A nanobody against a LexA DNA binding domain protein

The site centred on a phenylalanine in a loop of the target, a LexA DNA binding domain protein from Clostridium celatum. Every structure and every change in binding described here came from computer prediction, and none was measured.

Target sequence: MYLGGDSVLSKNQEIILREIINYMNREGIPPTIREISKLSGMKSTSSVHDNLVKIERLGYISRKKDCSRGIRVLREFDLKQSILIKKEQQ

Starting nanobody: QVQLVESGGGLVQPGGSLRLSCAASGFTFSDYDMGWFRQDPGKEREFVAALDLNGLLKAYADSVKGRFTISRDNAKNTLYLQMNNPKPEDTAVYYCARFRSRDFIVDEDYVDYWGQGTQVTVSS

The two are predicted to dock like this:
Amino acid sequence: MYLGGDSVLSKNQEIILREIINYMNREGIPPTIREISKLSGMKSTSSVHDNLVKIERLGYISRKKDCSRGIRVLREFDLKQSILIKKEQQ
Amino acid sequence: QVQLVESGGGLVQPGGSLRLSCAASGFTFSDYDMGWFRQDPGKEREFVAALDLNGLLKAYADSVKGRFTISRDNAKNTLYLQMNNPKPEDTAVYYCARFRSRDFIVDEDYVDYWGQGTQVTVSS
């Protein structure tokens, strides 16, 4: 069975998943696609949507149809060390 | 006062296992990202593992990935590090750390409280 790039989250997909989890930890509710776009730095909600489809295919999230805040995180995620840190300026 | 008290360190043989615990008090444990760091004498402290406040987001140093598992029990205010298949290179003082951010920023500069450490020695 070939599981190449489709079996592993891309860097952007890891960032999106990290931001989804961070948002839920801060706000207590899932983010919308527009909020994810802003938090992840992606320029379009279409690009966010395409990445969410792949994240969902890999089993990390589910998305409830017709629900703007319907993302659920289904499994723990081991973030790559190279993505761990964005230091905030004072 | 915030306190982090590590326990469970000691001598372990290669291929064995050891579980470290960190008992937290003086703060709302479930509000904080937590982690483990380690340090050999004369060297810089290095990142081992971290997890977010709910245990959904985890990170491991490449040198321990697949062998060590970080976990927490928010009902017991306790952080854990399960060390499976330890190697002599894992010998160090292990420190429990609390991060001041909810954004999963696992940089040592974001640690606001440290435990006093527990020694782990892996026999050669």

Residues are numbered sequentially along each chain, without an antibody numbering scheme. At the start, the binder's CDR2 ran alongside that phenylalanine, target F77, making backbone hydrogen bonds to it and to target L79. CDR2 also met a helix carrying target R18, I21 and N25, while CDR3 reached from this helix to target L84 and K87. Each candidate was compared with the parent, the best design up to that point.

1. D52S+K58W ranked far worse than the parent. In CDR2, D52 had hydrogen-bonded to target N25, and K58 had formed a salt bridge with target E76 as well as backbone bonds to target F77 and L79. Serine has a shorter reach than aspartate, and tryptophan replaces a positive charge with a bulky ring. Either could have hurt, and the candidate could not be placed reliably on the target.

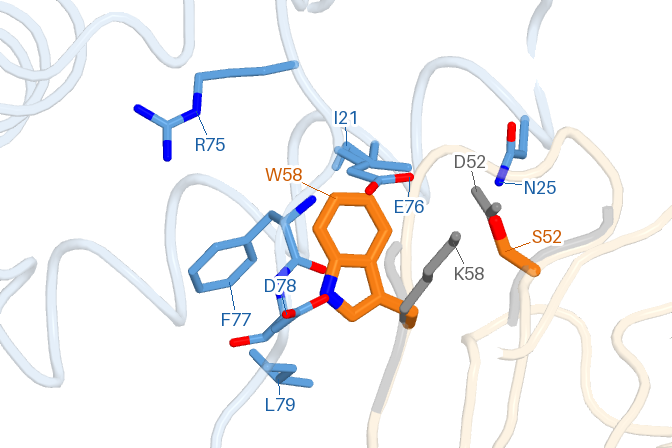
K58W and D52S laid onto the parent's pose near target N25, E76 and F77, with old side chains gray, new ones orange and target residues blue. In every panel, a dashed line is a polar contact in that particular model; some don't hold up in repeat predictions, and the text doesn't count them.

2. L57N+D109F was predicted to weaken binding greatly. The binder's L57 had nestled among target R18, I21, F77 and L79, a largely greasy patch that a polar asparagine probably suited poorly. In CDR3, phenylalanine removed the charge that had paired D109 with target K87. No dependable pose emerged to tell the two effects apart.

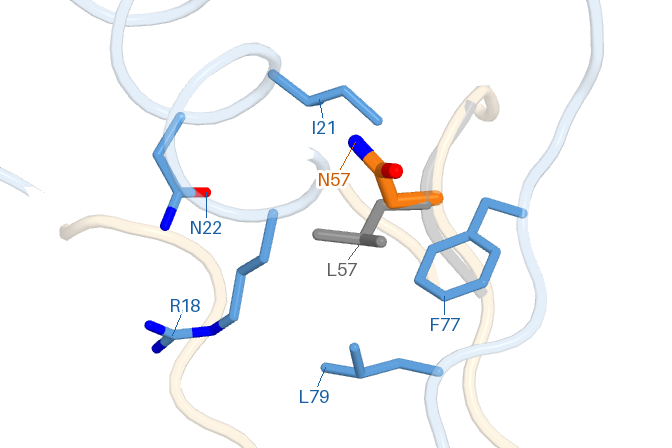
L57N laid onto the parent's pose among target R18, I21, F77 and L79.

3. With D52N+L53M, the modelled interaction got much weaker. Both binder positions had faced target N25, D52 through a hydrogen bond and L53 through close contact. Asparagine keeps the shape of aspartate but loses the charge and turns an acceptor into a donor, while methionine is more flexible than leucine. Such modest changes might have upset the fit around this residue, though the new arrangement was uncertain.

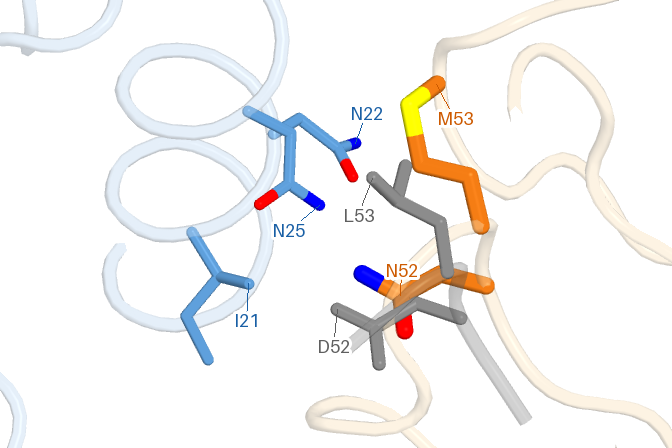
D52N and L53M beside target I21, N22 and N25.

4. L57V+Y110I also ranked far below the parent. Valine kept binder position 57 hydrophobic, but may have been too short to span the patch between target I21 and F77. Isoleucine took away the CDR3 ring that had rested against target K87. Without a trustworthy pose, neither edit could be singled out.

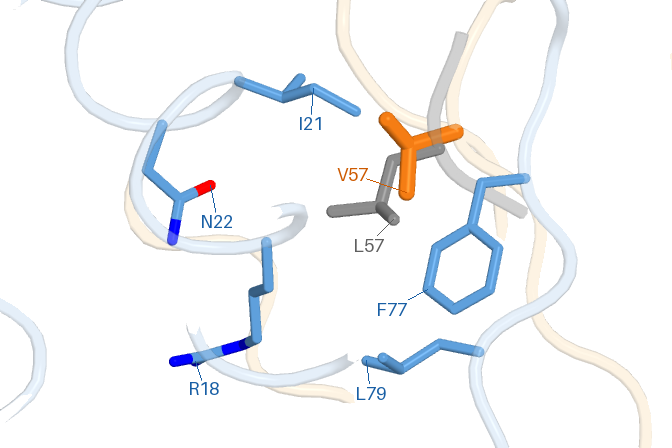
L57V laid onto the parent's pose near target R18, I21, F77 and L79.

5. For L57A+K58Q, predicted binding fell sharply, and the model found no convincing placement. Alanine removed most of the side chain that had covered target I21, F77 and L79. Glutamine could in principle keep the backbone bonds of K58, but not its salt bridge to target E76. The candidate thus gave up hydrophobic bulk and a charge pair together.

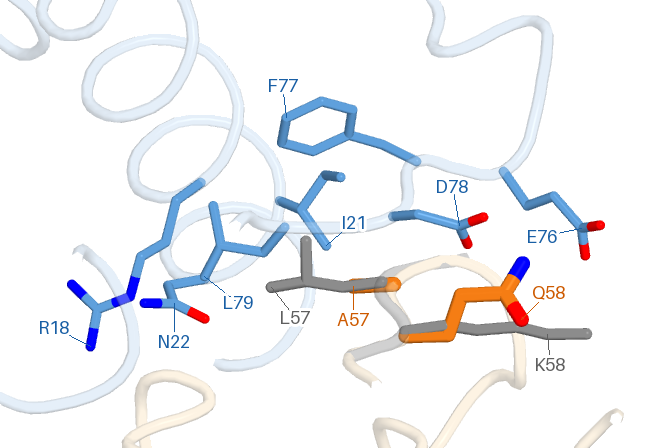
K58Q and L57A laid onto the parent's pose near target I21, E76, F77 and L79.

6. L57F+Y110R made the modelled interaction far weaker, and left its geometry unresolved. Phenylalanine offered more hydrophobic surface than leucine, but its rigid ring may not have fitted between target I21 and F77. Arginine put a positive charge where Y110 had touched target K87, inviting repulsion. Polar, smaller and larger replacements for L57 had now all fared badly, suggesting a preference for leucine's shape, although each had come with a second edit.

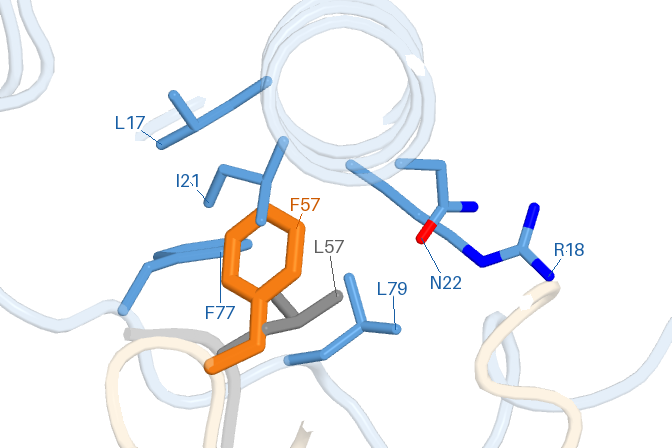
L57F laid onto the parent's pose among target L17, R18, I21, F77 and L79.

7. D52N+V106P ranked worse. Asparagine again altered the binder's hydrogen-bonding partner for target N25. V106 had lain against target L84, and proline, though nonpolar, restricts the backbone and could have reshaped CDR3. The pose was too uncertain to check either idea.

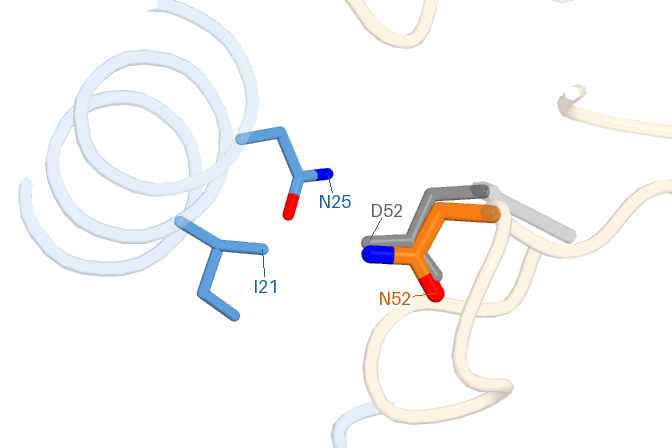
D52N beside target I21 and N25.

8. L53T+I105Y was predicted to weaken binding. Threonine offered a smaller, more polar surface where L53 had leaned on target N25. In CDR3, I105 had only grazed target R18, L84, I85 and K86, so tyrosine added bulk at the margin of the interface. With no reliable pose, the cause stayed open.

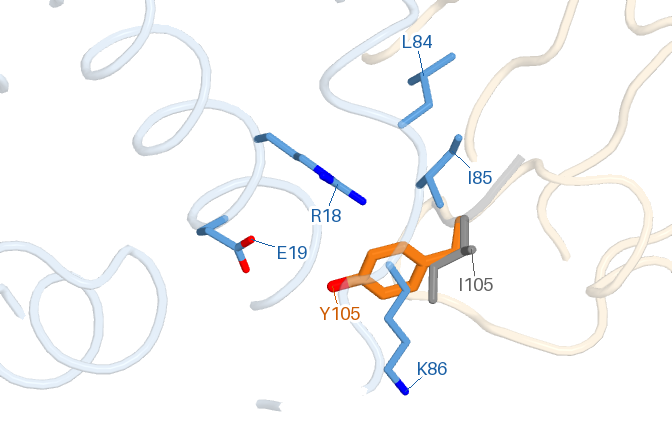
I105Y near target R18, L84, I85 and K86.

9. With L53I+A59V, the modelled interaction got stronger, and this candidate became the parent. Isoleucine kept the contact with target N25. At binder position 59, alanine had touched target L84, whereas the larger valine met target Q81. Both new residues branch close to the backbone and may have steadied CDR2 or filled space better. The gain belonged to the pair, and it came despite the loss of a backbone hydrogen bond between binder F104 and target R18.

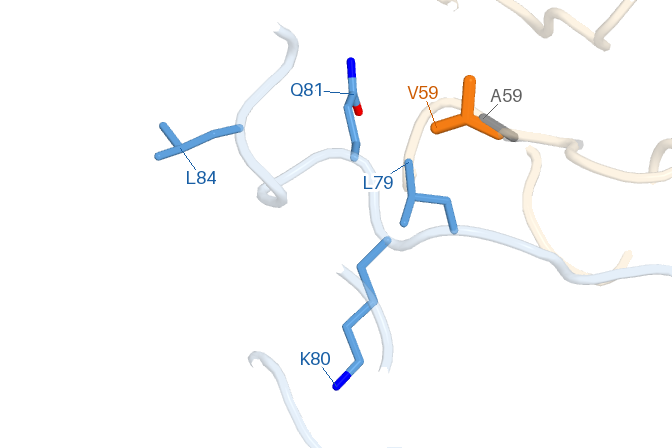
A59V near target L79, Q81 and L84.

10. R100D+I105D ranked below this new parent. Binder position 100 had no lasting contact with the target before or after. I105 had by now settled against target I85 and E88, but aspartate merely brushed target L84. Binder F47, K58 and Y60 gained contacts with target Q81, E76 and D78, respectively, while D103 lost its backbone hydrogen bond to target N22. Two added negative charges may have disturbed an already acidic CDR3.

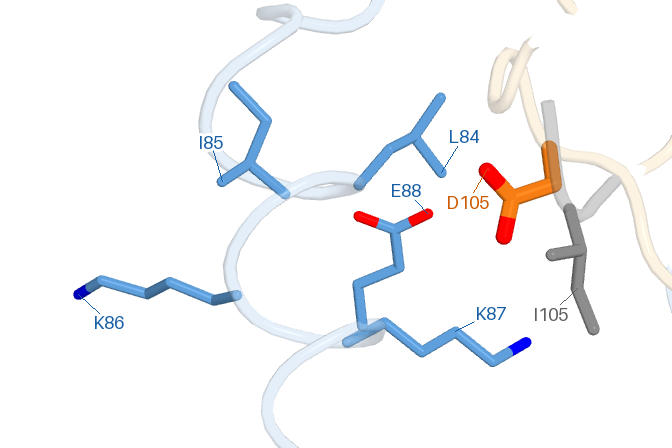
I105D near target L84, I85, K87 and E88.

11. R100K+I105Q was predicted to strengthen binding, and both edits were carried forward. Lysine preserved the positive charge at binder position 100, still without a steady target contact. Glutamine traded the isoleucine's contacts with target I85 and E88 for one with target K87, and framework Y60 picked up target D78. A long, neutral, polar side chain plausibly suited this charged stretch better than aspartate had, though the differing edits at position 100 clouded that comparison.

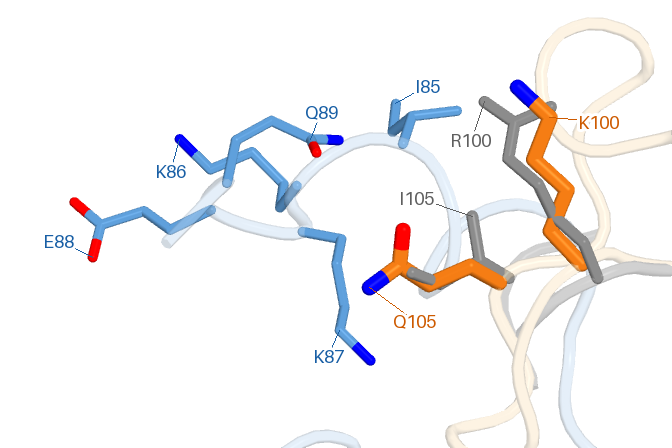
I105Q and R100K with target I85, K87 and E88.

12. N54S+R102K ranked better and became the next parent. In CDR2, N54 had by this stage only skimmed target N25, and serine was similarly faint against target I21 and N25. In CDR3, R102 had hydrogen-bonded to the backbone of target N25, whereas lysine held no steady contact. The contacts did not explain the improvement, but that bond was evidently dispensable here.

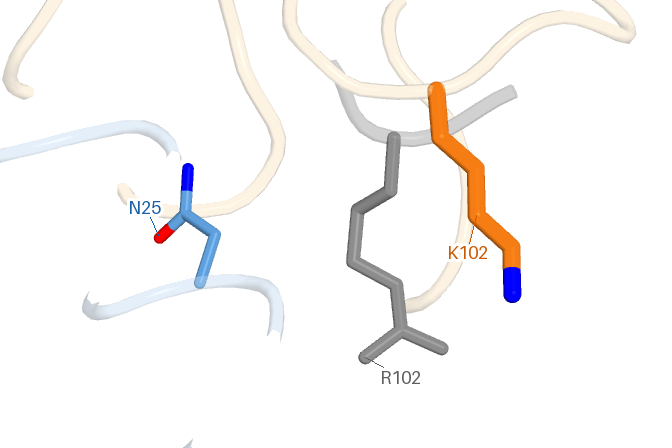
R102K near target N25.

13. L56Y+D103Q weakened the modelled interaction severely, leaving no credible pose. Binder L56 had sat against target V73 while its backbone bonded to target F77, and a larger tyrosine may have crowded that pairing. D103 had touched target N22, shared a backbone hydrogen bond with it and formed a salt bridge with target R26. Neutral glutamine could not supply that charge.

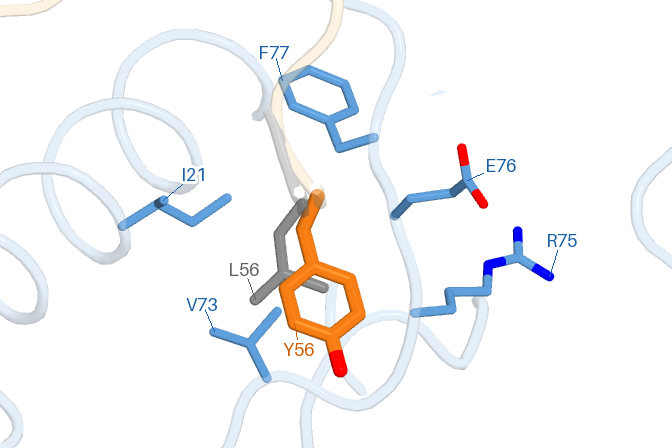
L56Y laid onto the parent's pose near target I21, V73 and F77.

14. D52Q+V106P ranked far worse, and its placement was unreliable. Glutamine lengthened and neutralized the side chain that had bonded to target N25, while proline again replaced the valine against target L84. Every replacement tried for binder D52 had removed its charge and accompanied a drop. That suggested aspartate mattered, although none was tested alone.

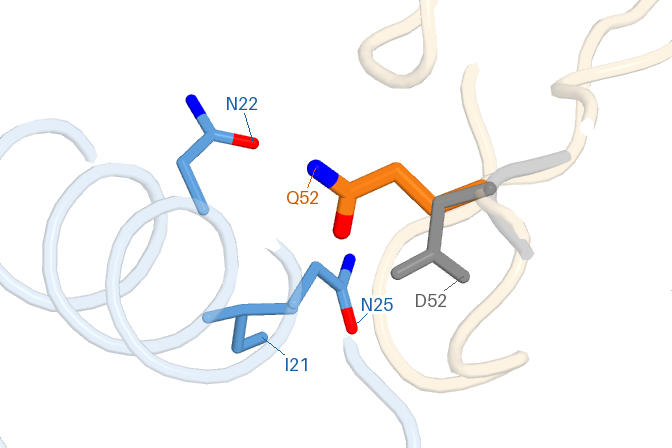
D52Q laid onto the parent's pose beside target I21, N22 and N25.

15. A large loss in predicted binding followed L56Q+F104Y. Glutamine made the binder's contact with target V73 polar. F104 had rested on target L79 and L84, and tyrosine added a hydroxyl that may have lacked a partner there. Both edits brought polar groups toward hydrophobic surfaces, a plausible cost that the uncertain pose could not confirm.

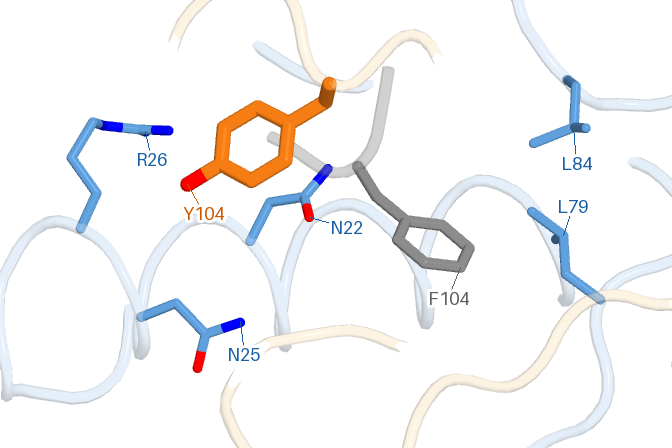
F104Y laid onto the parent's pose near target N22, R26, L79 and L84.

16. Under I53E+D109S, the modelled interaction became much weaker, and no clear pose formed. Glutamate replaced the nonpolar contact with target N25 and set a second negative charge beside binder D52. D109 no longer had a steady target contact in this parent, which made position 53 the likelier cause, though serine could have affected CDR3 indirectly.

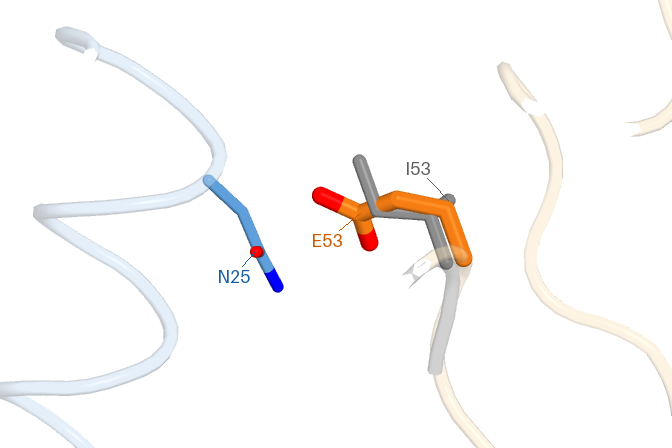
I53E laid onto the parent's pose beside target N25.

17. I53W+D107S ranked far beneath the parent. Tryptophan was probably too bulky for the spot isoleucine had occupied against target N25. Serine removed the acidic CDR3 side chain that had touched target K86. The model could not settle on a pose, so the two effects stayed entangled.

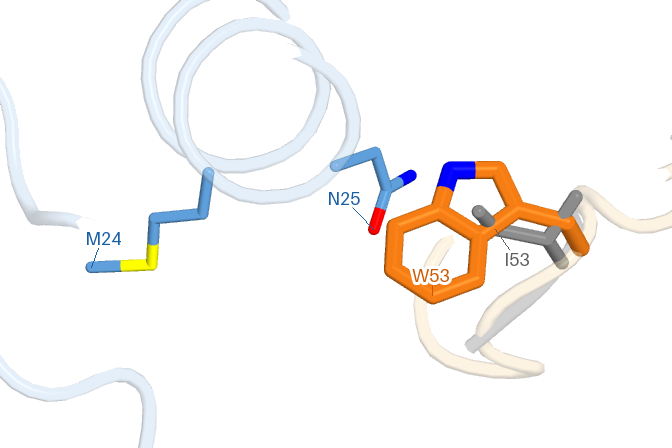
I53W laid onto the parent's pose near target M24 and N25.

The best design overall was candidate 12, carrying L53I+N54S+A59V+R100K+R102K+I105Q. It ranked far better than the starting nanobody, and its interface was predicted with moderate confidence.

Final nanobody: QVQLVESGGGLVQPGGSLRLSCAASGFTFSDYDMGWFRQDPGKEREFVAALDISGLLKVYADSVKGRFTISRDNAKNTLYLQMNNPKPEDTAVYYCARFKSKDFQVDEDYVDYWGQGTQVTVSS

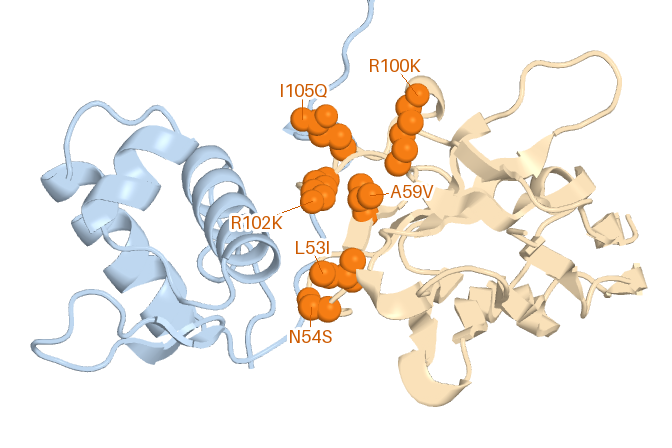
The whole final complex, with the target pale blue, the binder pale orange and side chains that differ from the start shown as orange spheres.

The predictions favored a binder whose CDR2 backbone paired with target F77 and L79, with L56 against target V73, L57 among target R18, I21 and F77, and K58 balancing target E76. At target N25 they favored a hydrogen bond from D52 and a compact, branched hydrophobic residue at binder position 53. In CDR3, they favored keeping D103 opposite target R26 and the nonpolar F104 and V106 over target L84, which V59 also reached in the final design.

Because edits came in pairs, these preferences were inferences. The predictions argued against resizing binder residues 56 and 57 or making them polar, neutralizing D52, K58 or D103, putting charge or bulk at position 53, and placing proline at 106. They favored retaining this core and making modest changes around it, such as valine at binder position 59 and a neutral polar side chain at 105.